Scientist: A lysine projects from a helix in this site, with an alanine and a valine close by. The target is a helicase-associated domain-containing protein from Prevotella, possibly just one domain of it, and the binder is a nanobody.

The target sequence is: MAEKKSRAEAWQDKYDALCAYVKVHRQFPDKKKEESRGLLNWWKYNKKRIKQGKMDQRRIEMLQKLSDMRDEAYIKF

The starting nanobody is: QVQLQESGGGLVQAGGSLRLSCAVSGIISRNYHLYWYRQAPGKQRELVAIILTTGLAVYADSAKGRFTISRDNTKNTVYLQMDNLKPEDTAVYYCNAEDGSLNYWGQGTQVTVSS

Co-folded model of the target and the binder:
Amino acid sequence: MAEKKSRAEAWQDKYDALCAYVKVHRQFPDKKKEESRGLLNWWKYNKKRIKQGKMDQRRIEMLQKLSDMRDEAYIKF
Amino acid sequence: QVQLQESGGGLVQAGGSLRLSCAVSGIISRNYHLYWYRQAPGKQRELVAIILTTGLAVYADSAKGRFTISRDNTKNTVYLQMDNLKPEDTAVYYCNAEDGSLNYWGQGTQVTVSS
Repeated sequence: MAEKKSRAEAWQDKYDALCAYVKVHRQFPDKKKEESRGLLNWWKYNKKRIKQGKMDQRRIEMLQKLSDMRDEAYIKF
Repeated sequence: QVQLQESGGGLVQAGGSLRLSCAVSGIISRNYHLYWYRQAPGKQRELVAIILTTGLAVYADSAKGRFTISRDNTKNTVYLQMDNLKPEDTAVYYCNAEDGSLNYWGQGTQVTVSS
């Protein structure tokens, strides 16, 4: 039987993947690659939910820490 | 108690290969990420590679194409295969395990690449 991933687990996997990339490269992945578009769309979706007031404080802090790992020269969104 | 033990370092000629191991014991969670860092004399510690619990690996540009990170969950061990080594790879290599907000470090293993 295939293991079914919860919504919380799926969110965490995306967070961990983007976080790992930024820890290594200090910037978000290249948006022109197909695999990178999924992570960037995930990021944009979460930012939208923050602006709408639909996200819990813990995740807001996690996303802020992720964003802060980027060099300022690369922060565009 | 969590312990990380690096091994596999040594002296190798440029163009050679080494395989580093990081044996992990005592981790309570099964969901931990493993990192390889290195630090050359007089330089800041730099991240070389990450392997996530999902198996996704991410590499620094200096390592991409030459180094391979992998994990063997039956032995609770993470490896860094280093091929085509260059004198610039000379450093102490550290493994680091991230389990939630907790971070654990090994003691380091010396890699020296002679020209």

How do they meet?

Colleague: The structures and outcomes I describe are computed predictions, plausible but untested by experiment. Numbering sequentially along each chain, that lysine is target Lys23. It forms a hydrogen bond with binder Tyr35 and a salt bridge with binder Glu98. The nanobody's CDR2 loop lies along the helix from target Asp13 to His25.

Scientist: What happens to binding when the nanobody carries p.Thr54Ile and p.Leu56Ala?

Colleague: Predicted binding deteriorates sharply. In the starting design, these CDR2 residues rest against target Asp13 and Ala17, respectively. The mutant has no reliable placement on the target. Alanine may leave a gap, or isoleucine may suit the acidic neighbour poorly. The start remains the parent sequence, the one we build on.

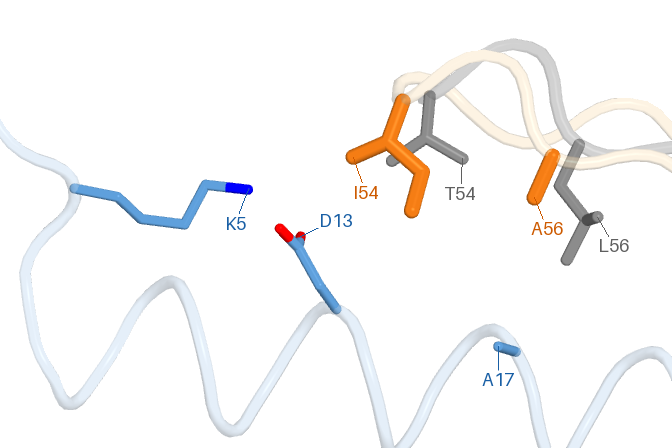
Binder p.Thr54Ile and p.Leu56Ala near target Lys5, Asp13 and Ala17, with old side chains gray, new ones orange and target residues blue. In every panel, a dashed line is a polar contact in that particular model; the text counts only contacts that most of the models share.

Scientist: Does p.Leu56Phe leave binding unchanged?

Colleague: No, predicted binding goes up. Phenylalanine meets target Ala17 just as leucine does, but its broad ring may cover that small methyl group more fully. Phe56 joins the parent sequence.

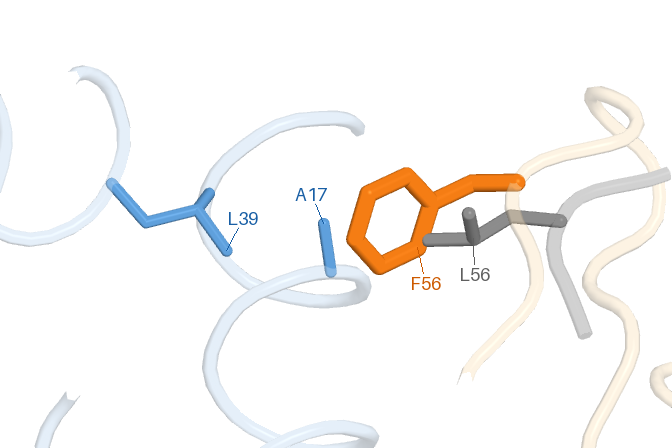
Binder p.Leu56Phe beside target Ala17 and Leu39.

Scientist: Do p.Val58Asp and p.Tyr59Gln improve binding?

Colleague: No, they make modelled binding far worse, with no convincing complex. In the parent's CDR2, Val58 nestles against target Ala20, Tyr21 and Val24, while Tyr59 only grazes target Val24 and His25. Burying a charged aspartate in that hydrophobic patch is probably costly, though the glutamine could contribute too.

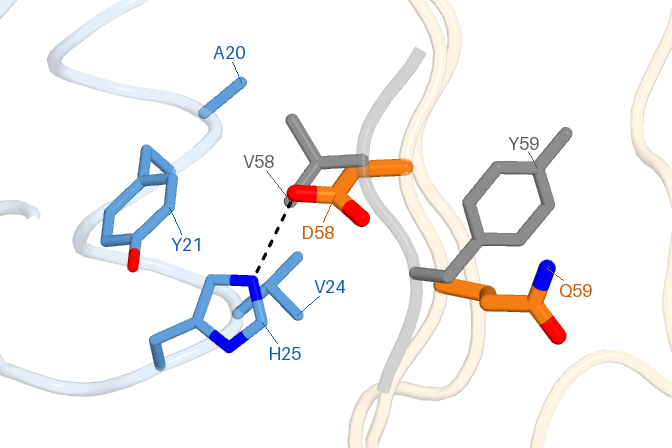
Binder p.Val58Asp and p.Tyr59Gln with target Ala20, Tyr21, Val24 and His25.

Scientist: What happens with p.Tyr35Phe and p.Tyr59Ala?

Colleague: Binding is expected to stay level, so the parent sequence stands. Without its hydroxyl, binder residue 35 in CDR1 loses the hydrogen bond to target Lys23 and hardly reaches it. Binder residue 59 still skims target Val24 and His25. New contacts may compensate: binder Phe56 meets target Ala20, and binder Asp61 hydrogen-bonds to target His25.

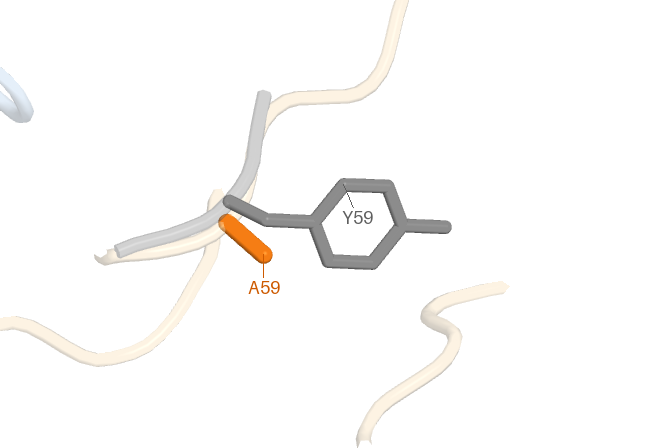
Binder p.Tyr59Ala, with no target residue close enough to draw.

Scientist: Do p.Ile28Pro and p.Ala57Thr leave binding unchanged?

Colleague: No, computed binding goes up, and both enter the parent sequence. Neither position, in CDR1 and CDR2 respectively, touches the target consistently before or after, and binder Ile50 loses its contact with target Lys23. The contacts don't explain the gain, although proline might help by restricting the loop's shape.

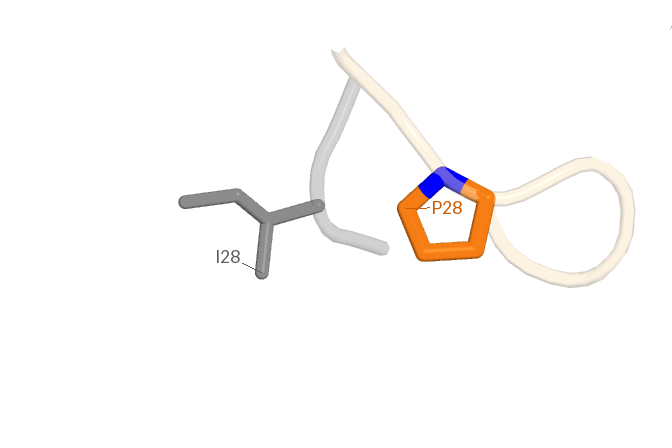
Binder p.Ile28Pro, with the old binder laid onto the new pose and no target residue near enough to draw.

Scientist: Does p.Asp99His improve binding?

Colleague: No, it's predicted to be roughly neutral, and it isn't kept. Neither side chain at this CDR3 position makes lasting contact with the target, which may be why losing the negative charge matters little.

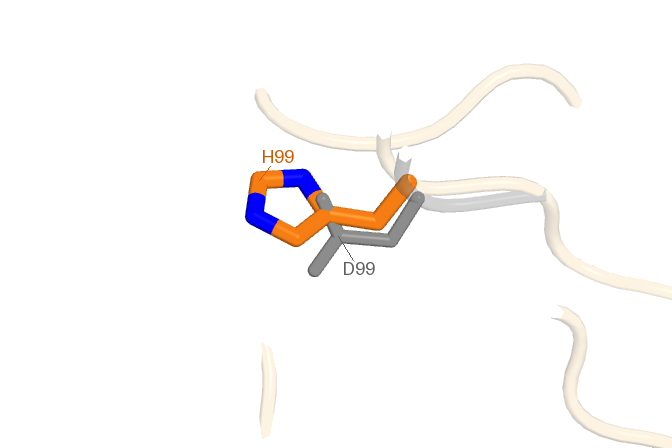
Binder p.Asp99His, with no target residue within drawing range.

Scientist: What happens when the binder carries p.Ile50Leu?

Colleague: Predicted binding deteriorates. This CDR2 residue still lies against target Ala20 and Val24, but the hydrogen bond from binder His33 to target Asp16 disappears. Leucine branches farther from the backbone than isoleucine, so it may fit the same surface differently.

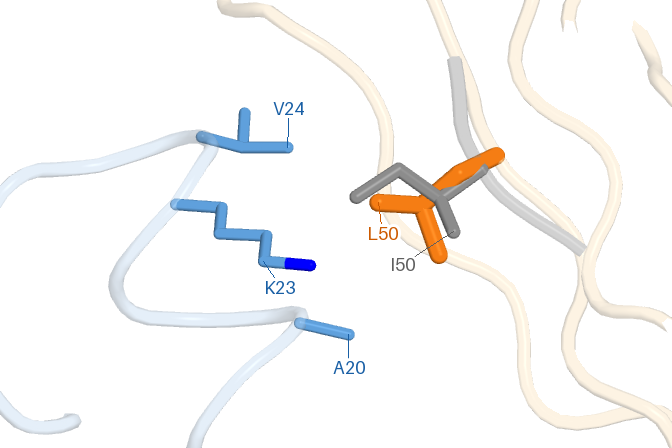
Binder p.Ile50Leu facing target Ala20, Lys23 and Val24.

Scientist: Does p.Val58Leu leave binding as it is?

Colleague: No, modelled binding falls steeply. Leucine keeps valine's contacts with target Ala20 and Tyr21 but loses Val24. The backbone hydrogen bond between binder Tyr59 and target His25 also goes. Binder Lys64 is no longer near the like charge of target Lys33, but any relief seems insufficient. I infer that the space is too tight for an extra carbon.

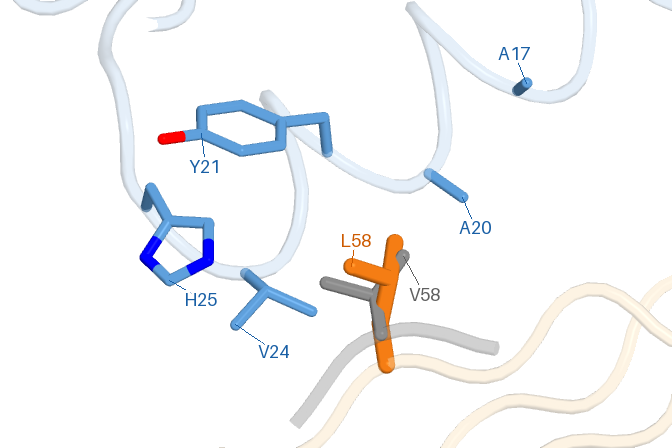
Binder p.Val58Leu among target Ala17, Ala20, Tyr21, Val24 and His25.

Scientist: Does p.Pro28Ala improve binding?

Colleague: No, it makes predicted binding worse. Neither residue holds a target contact, yet binder Tyr35 stops resting against target Lys23. This suggests that proline helps indirectly, perhaps by shaping CDR1, and leaves open what binder Thr57 contributes.

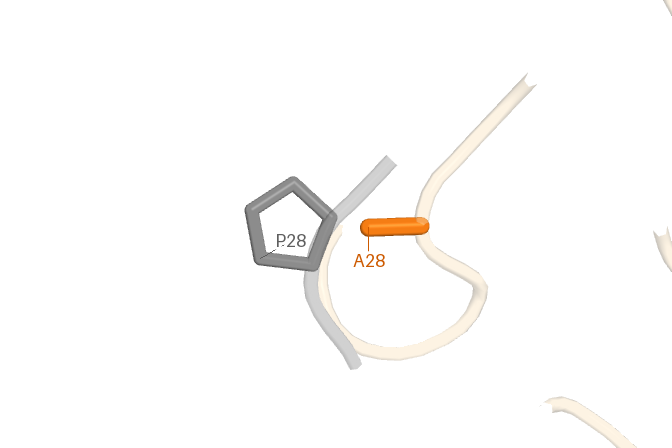
Binder p.Pro28Ala, with no target residue close enough to show.

Scientist: What becomes of binding with p.Arg30Gly and p.Asp99His?

Colleague: It stays about level in the prediction, and neither is adopted. These CDR1 and CDR3 positions have no persistent partner on the target in either design, consistent with their tolerating quite different side chains.

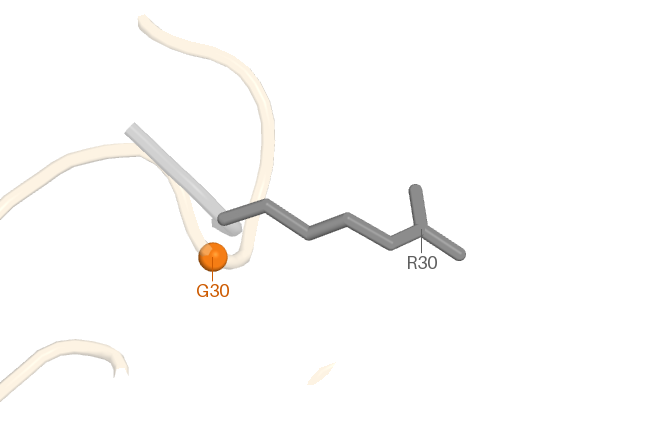
Binder p.Arg30Gly, with no target residue near enough to appear.

Scientist: Do p.Tyr35Arg and p.Glu98Tyr leave binding unchanged?

Colleague: No, predicted binding drops greatly, and no dependable arrangement emerges. In the parent, binder Tyr35 lies against target Lys23 and hydrogen-bonds to it, while binder Glu98 pairs with its charge. The mutations remove that negative partner and introduce a positive one, plausibly turning attraction into repulsion. Their separate effects are unknown.

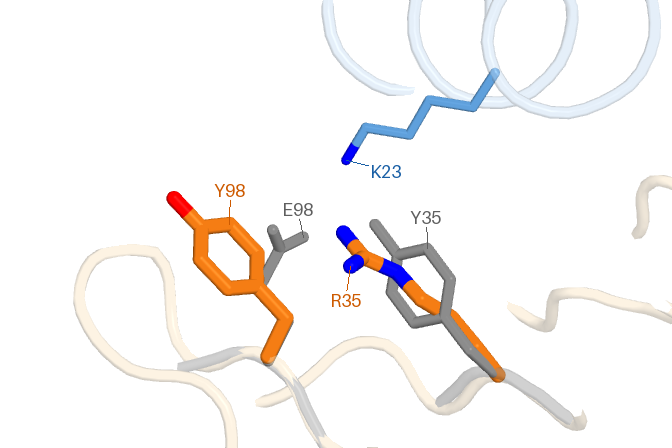
Binder p.Glu98Tyr and p.Tyr35Arg around target Lys23, with the variant laid onto the earlier design's pose.

Scientist: Do p.Leu52Val and p.Phe56Pro strengthen binding?

Colleague: No, computed binding is much worse, and the nanobody can't be placed with confidence. In the parent's CDR2, Leu52 covers target Asp16, Ala17 and Ala20, and Phe56 now reaches target Leu39 as well as Ala17. Both replacements offer less hydrophobic surface, and proline may also distort the loop.

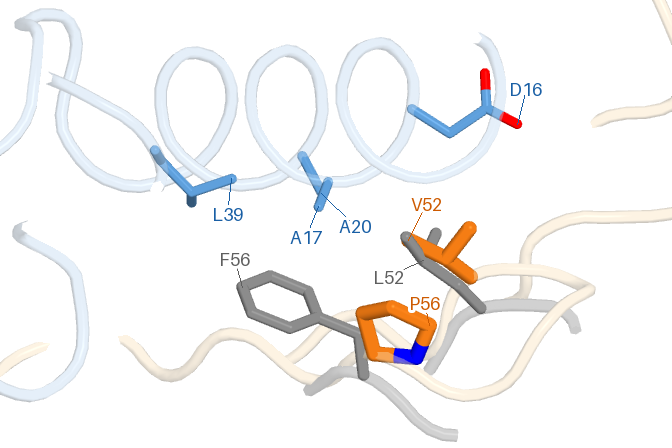
Binder p.Leu52Val and p.Phe56Pro with target Asp16, Ala17, Ala20 and Leu39.

Scientist: What happens if the design carries p.Ile50Val and p.Val58Asn?

Colleague: Binding is expected to deteriorate. Binder Val50 keeps target Ala20 but loses Val24. Binder Asn58 exchanges contact with target Ala20, Tyr21 and Val24 for a hydrogen bond to His25. That polar bond apparently doesn't repay the combined loss of hydrophobic contact.

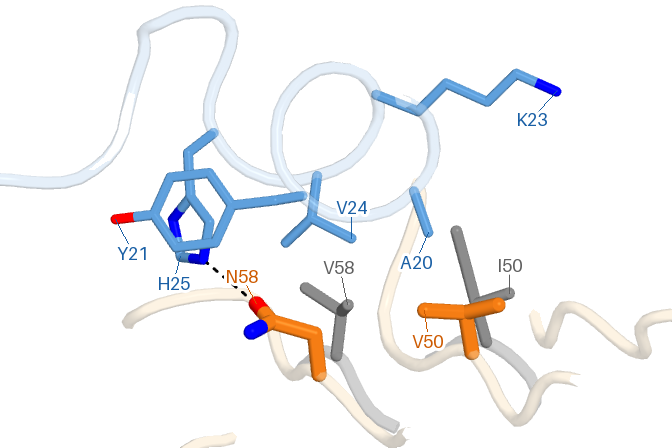
Binder p.Val58Asn and p.Ile50Val near target Ala20, Tyr21, Lys23, Val24 and His25.

Scientist: Does p.Thr54Ser leave binding unchanged?

Colleague: Yes, essentially unchanged in the model, so the parent keeps threonine. Lacking the methyl group, serine only brushes target Asp13, and binder His33 loses its hydrogen bond to target Asp16. Both contacts seem dispensable here, so losing that bond probably isn't the whole explanation for p.Ile50Leu.

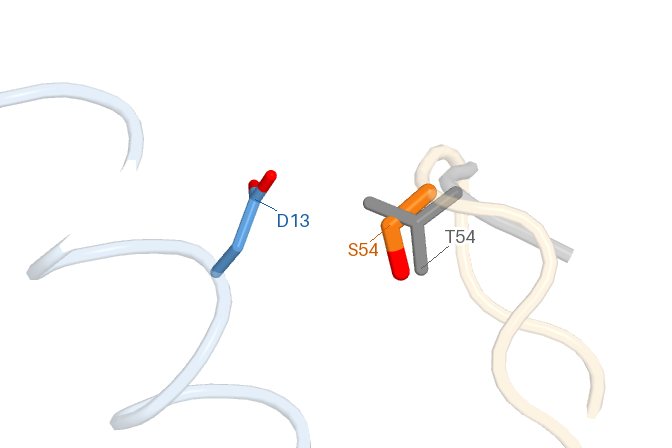
Binder p.Thr54Ser next to target Asp13.

Scientist: Does p.Ile50Ser improve binding?

Colleague: No, it worsens predicted binding. Isoleucine spans target Ala20 and Val24, whereas serine scarcely reaches Ala20. A short, polar side chain probably leaves this hydrophobic surface poorly covered.

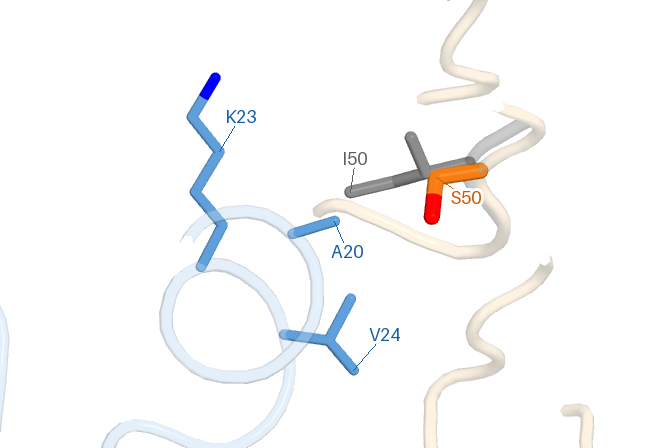
Binder p.Ile50Ser opposite target Ala20, Lys23 and Val24.

Scientist: How does binding respond to p.Tyr35Trp?

Colleague: It deteriorates in the prediction. Tryptophan still leans on target Lys23 but lacks tyrosine's hydrogen bond to it, and binder Ile50 loses target Val24. The earlier Phe35 design also lacks that bond and stays level, albeit with another mutation present, so bulk may be the greater problem.

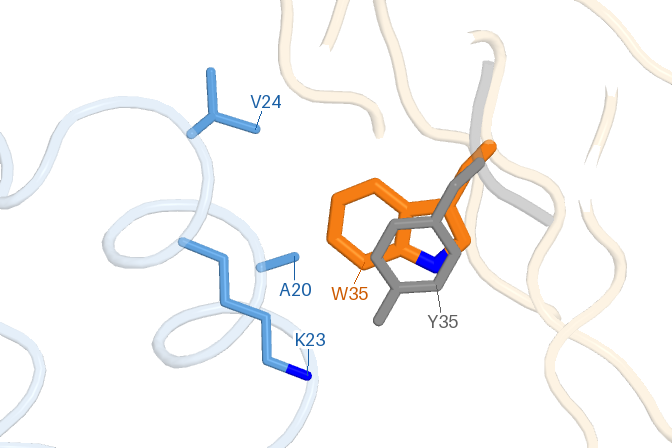
Binder p.Tyr35Trp alongside target Ala20, Lys23 and Val24.

Scientist: Is binding the same with p.Ile50Leu and p.Leu52Glu?

Colleague: No, modelled binding goes far down, leaving no trustworthy complex. The parent's Ile50 covers target Ala20 and Val24, and its Leu52 covers target Asp16, Ala17 and Ala20. Since p.Ile50Leu alone costs less, glutamate seems to add to the damage, perhaps by burying a negative charge beside target Asp16.

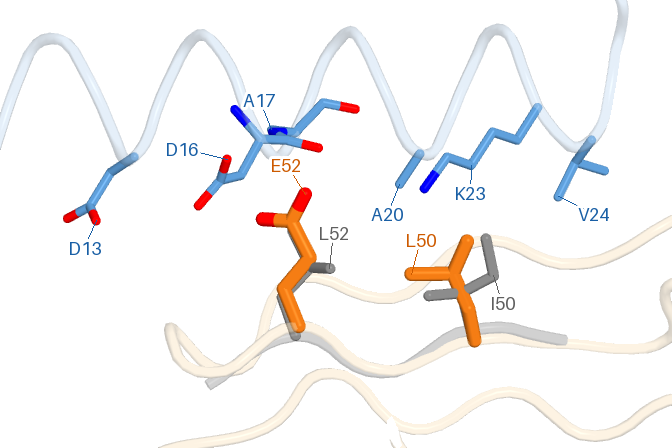
Binder p.Leu52Glu and p.Ile50Leu near target Asp16, Ala17, Ala20 and Val24, with the variant laid onto the earlier design's pose.

Scientist: Do p.Tyr35Trp and p.Leu52Ile improve binding?

Colleague: No, they make computed binding worse. Binder Trp35 again touches target Lys23 without a hydrogen bond, and binder Ile52 keeps target Asp16 and Ala17 but loses Ala20. Binder His33, Leu47 and Ile50 also lose their respective contacts with target Asp16, Lys23 and Val24. Tryptophan is unfavourable alone, so isoleucine's share is unclear.

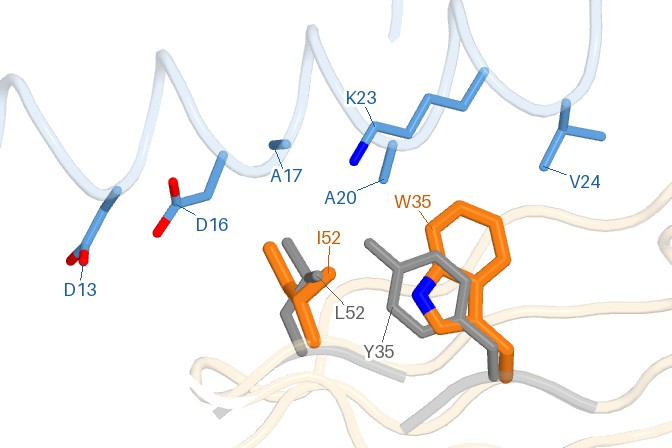
Binder p.Leu52Ile and p.Tyr35Trp with target Asp16, Ala17, Ala20, Lys23 and Val24.

Scientist: What happens with p.His33Asn and p.Phe56Val?

Colleague: Predicted binding deteriorates. In CDR1, asparagine loses histidine's hydrogen bond to target Asp16 and finds no stable substitute. Binder Val56 loses target Leu39 and only grazes Ala17. Binder Leu52 also parts from target Ala17, and binder Thr54 from target Asp13. This end of the interface seems to loosen, though either mutation could be responsible.

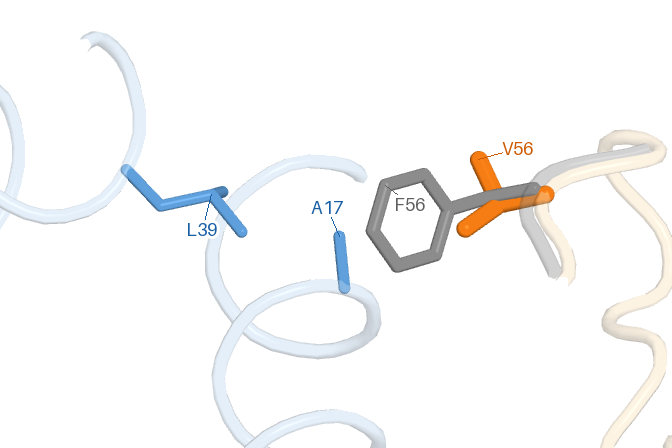
Binder p.Phe56Val beside target Ala17 and Leu39.

Scientist: Which design comes out best overall?

Colleague: The one carrying p.Ile28Pro, p.Leu56Phe and p.Ala57Thr. Its predicted binding is far better than the start's, with moderate confidence in the interface.

Its sequence is: QVQLQESGGGLVQAGGSLRLSCAVSGIPSRNYHLYWYRQAPGKQRELVAIILTTGFTVYADSAKGRFTISRDNTKNTVYLQMDNLKPEDTAVYYCNAEDGSLNYWGQGTQVTVSS

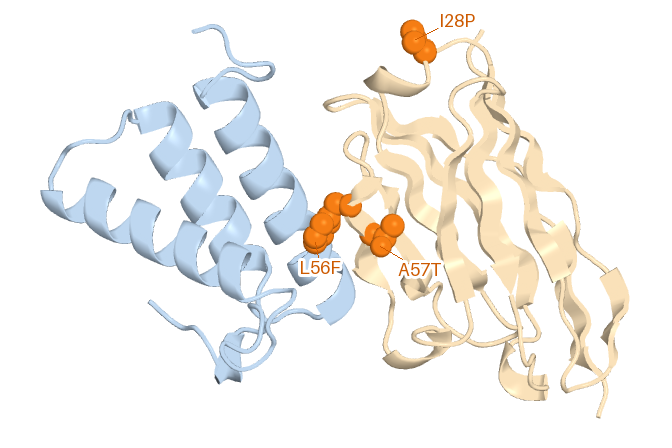
The whole final complex, with the target pale blue, the binder pale orange and side chains that differ from the start as orange spheres.

Scientist: So what does this target want from a binder?

Colleague: The predictions favour a closely fitted hydrophobic surface over target Ala17, Ala20, Tyr21 and Val24. Binder Ile50, Leu52 and Val58 supply it, with framework Leu47 alongside and the aromatic Phe56 extending to target Leu39. Shape appears to matter as well as hydrophobicity, since even leucine fares worse at binder positions 50 and 58.

Around that surface, the favoured design meets target Lys23 with the hydroxyl-bearing ring of binder Tyr35 and the negative charge of binder Glu98. Binder His33 hydrogen-bonds to target Asp16, and binder Lys64 forms a salt bridge with target Glu35. Away from the interface, proline is preferred to alanine at binder position 28, while binder positions 30, 54, 59 and 99 appear to allow some variation.

The predictions disfavour tryptophan at binder position 35 and serine at 50. Judging from paired mutations, they also argue against acidic residues at 52 or 58, small residues at 56, and replacing the partners of target Lys23 with a positively charged environment.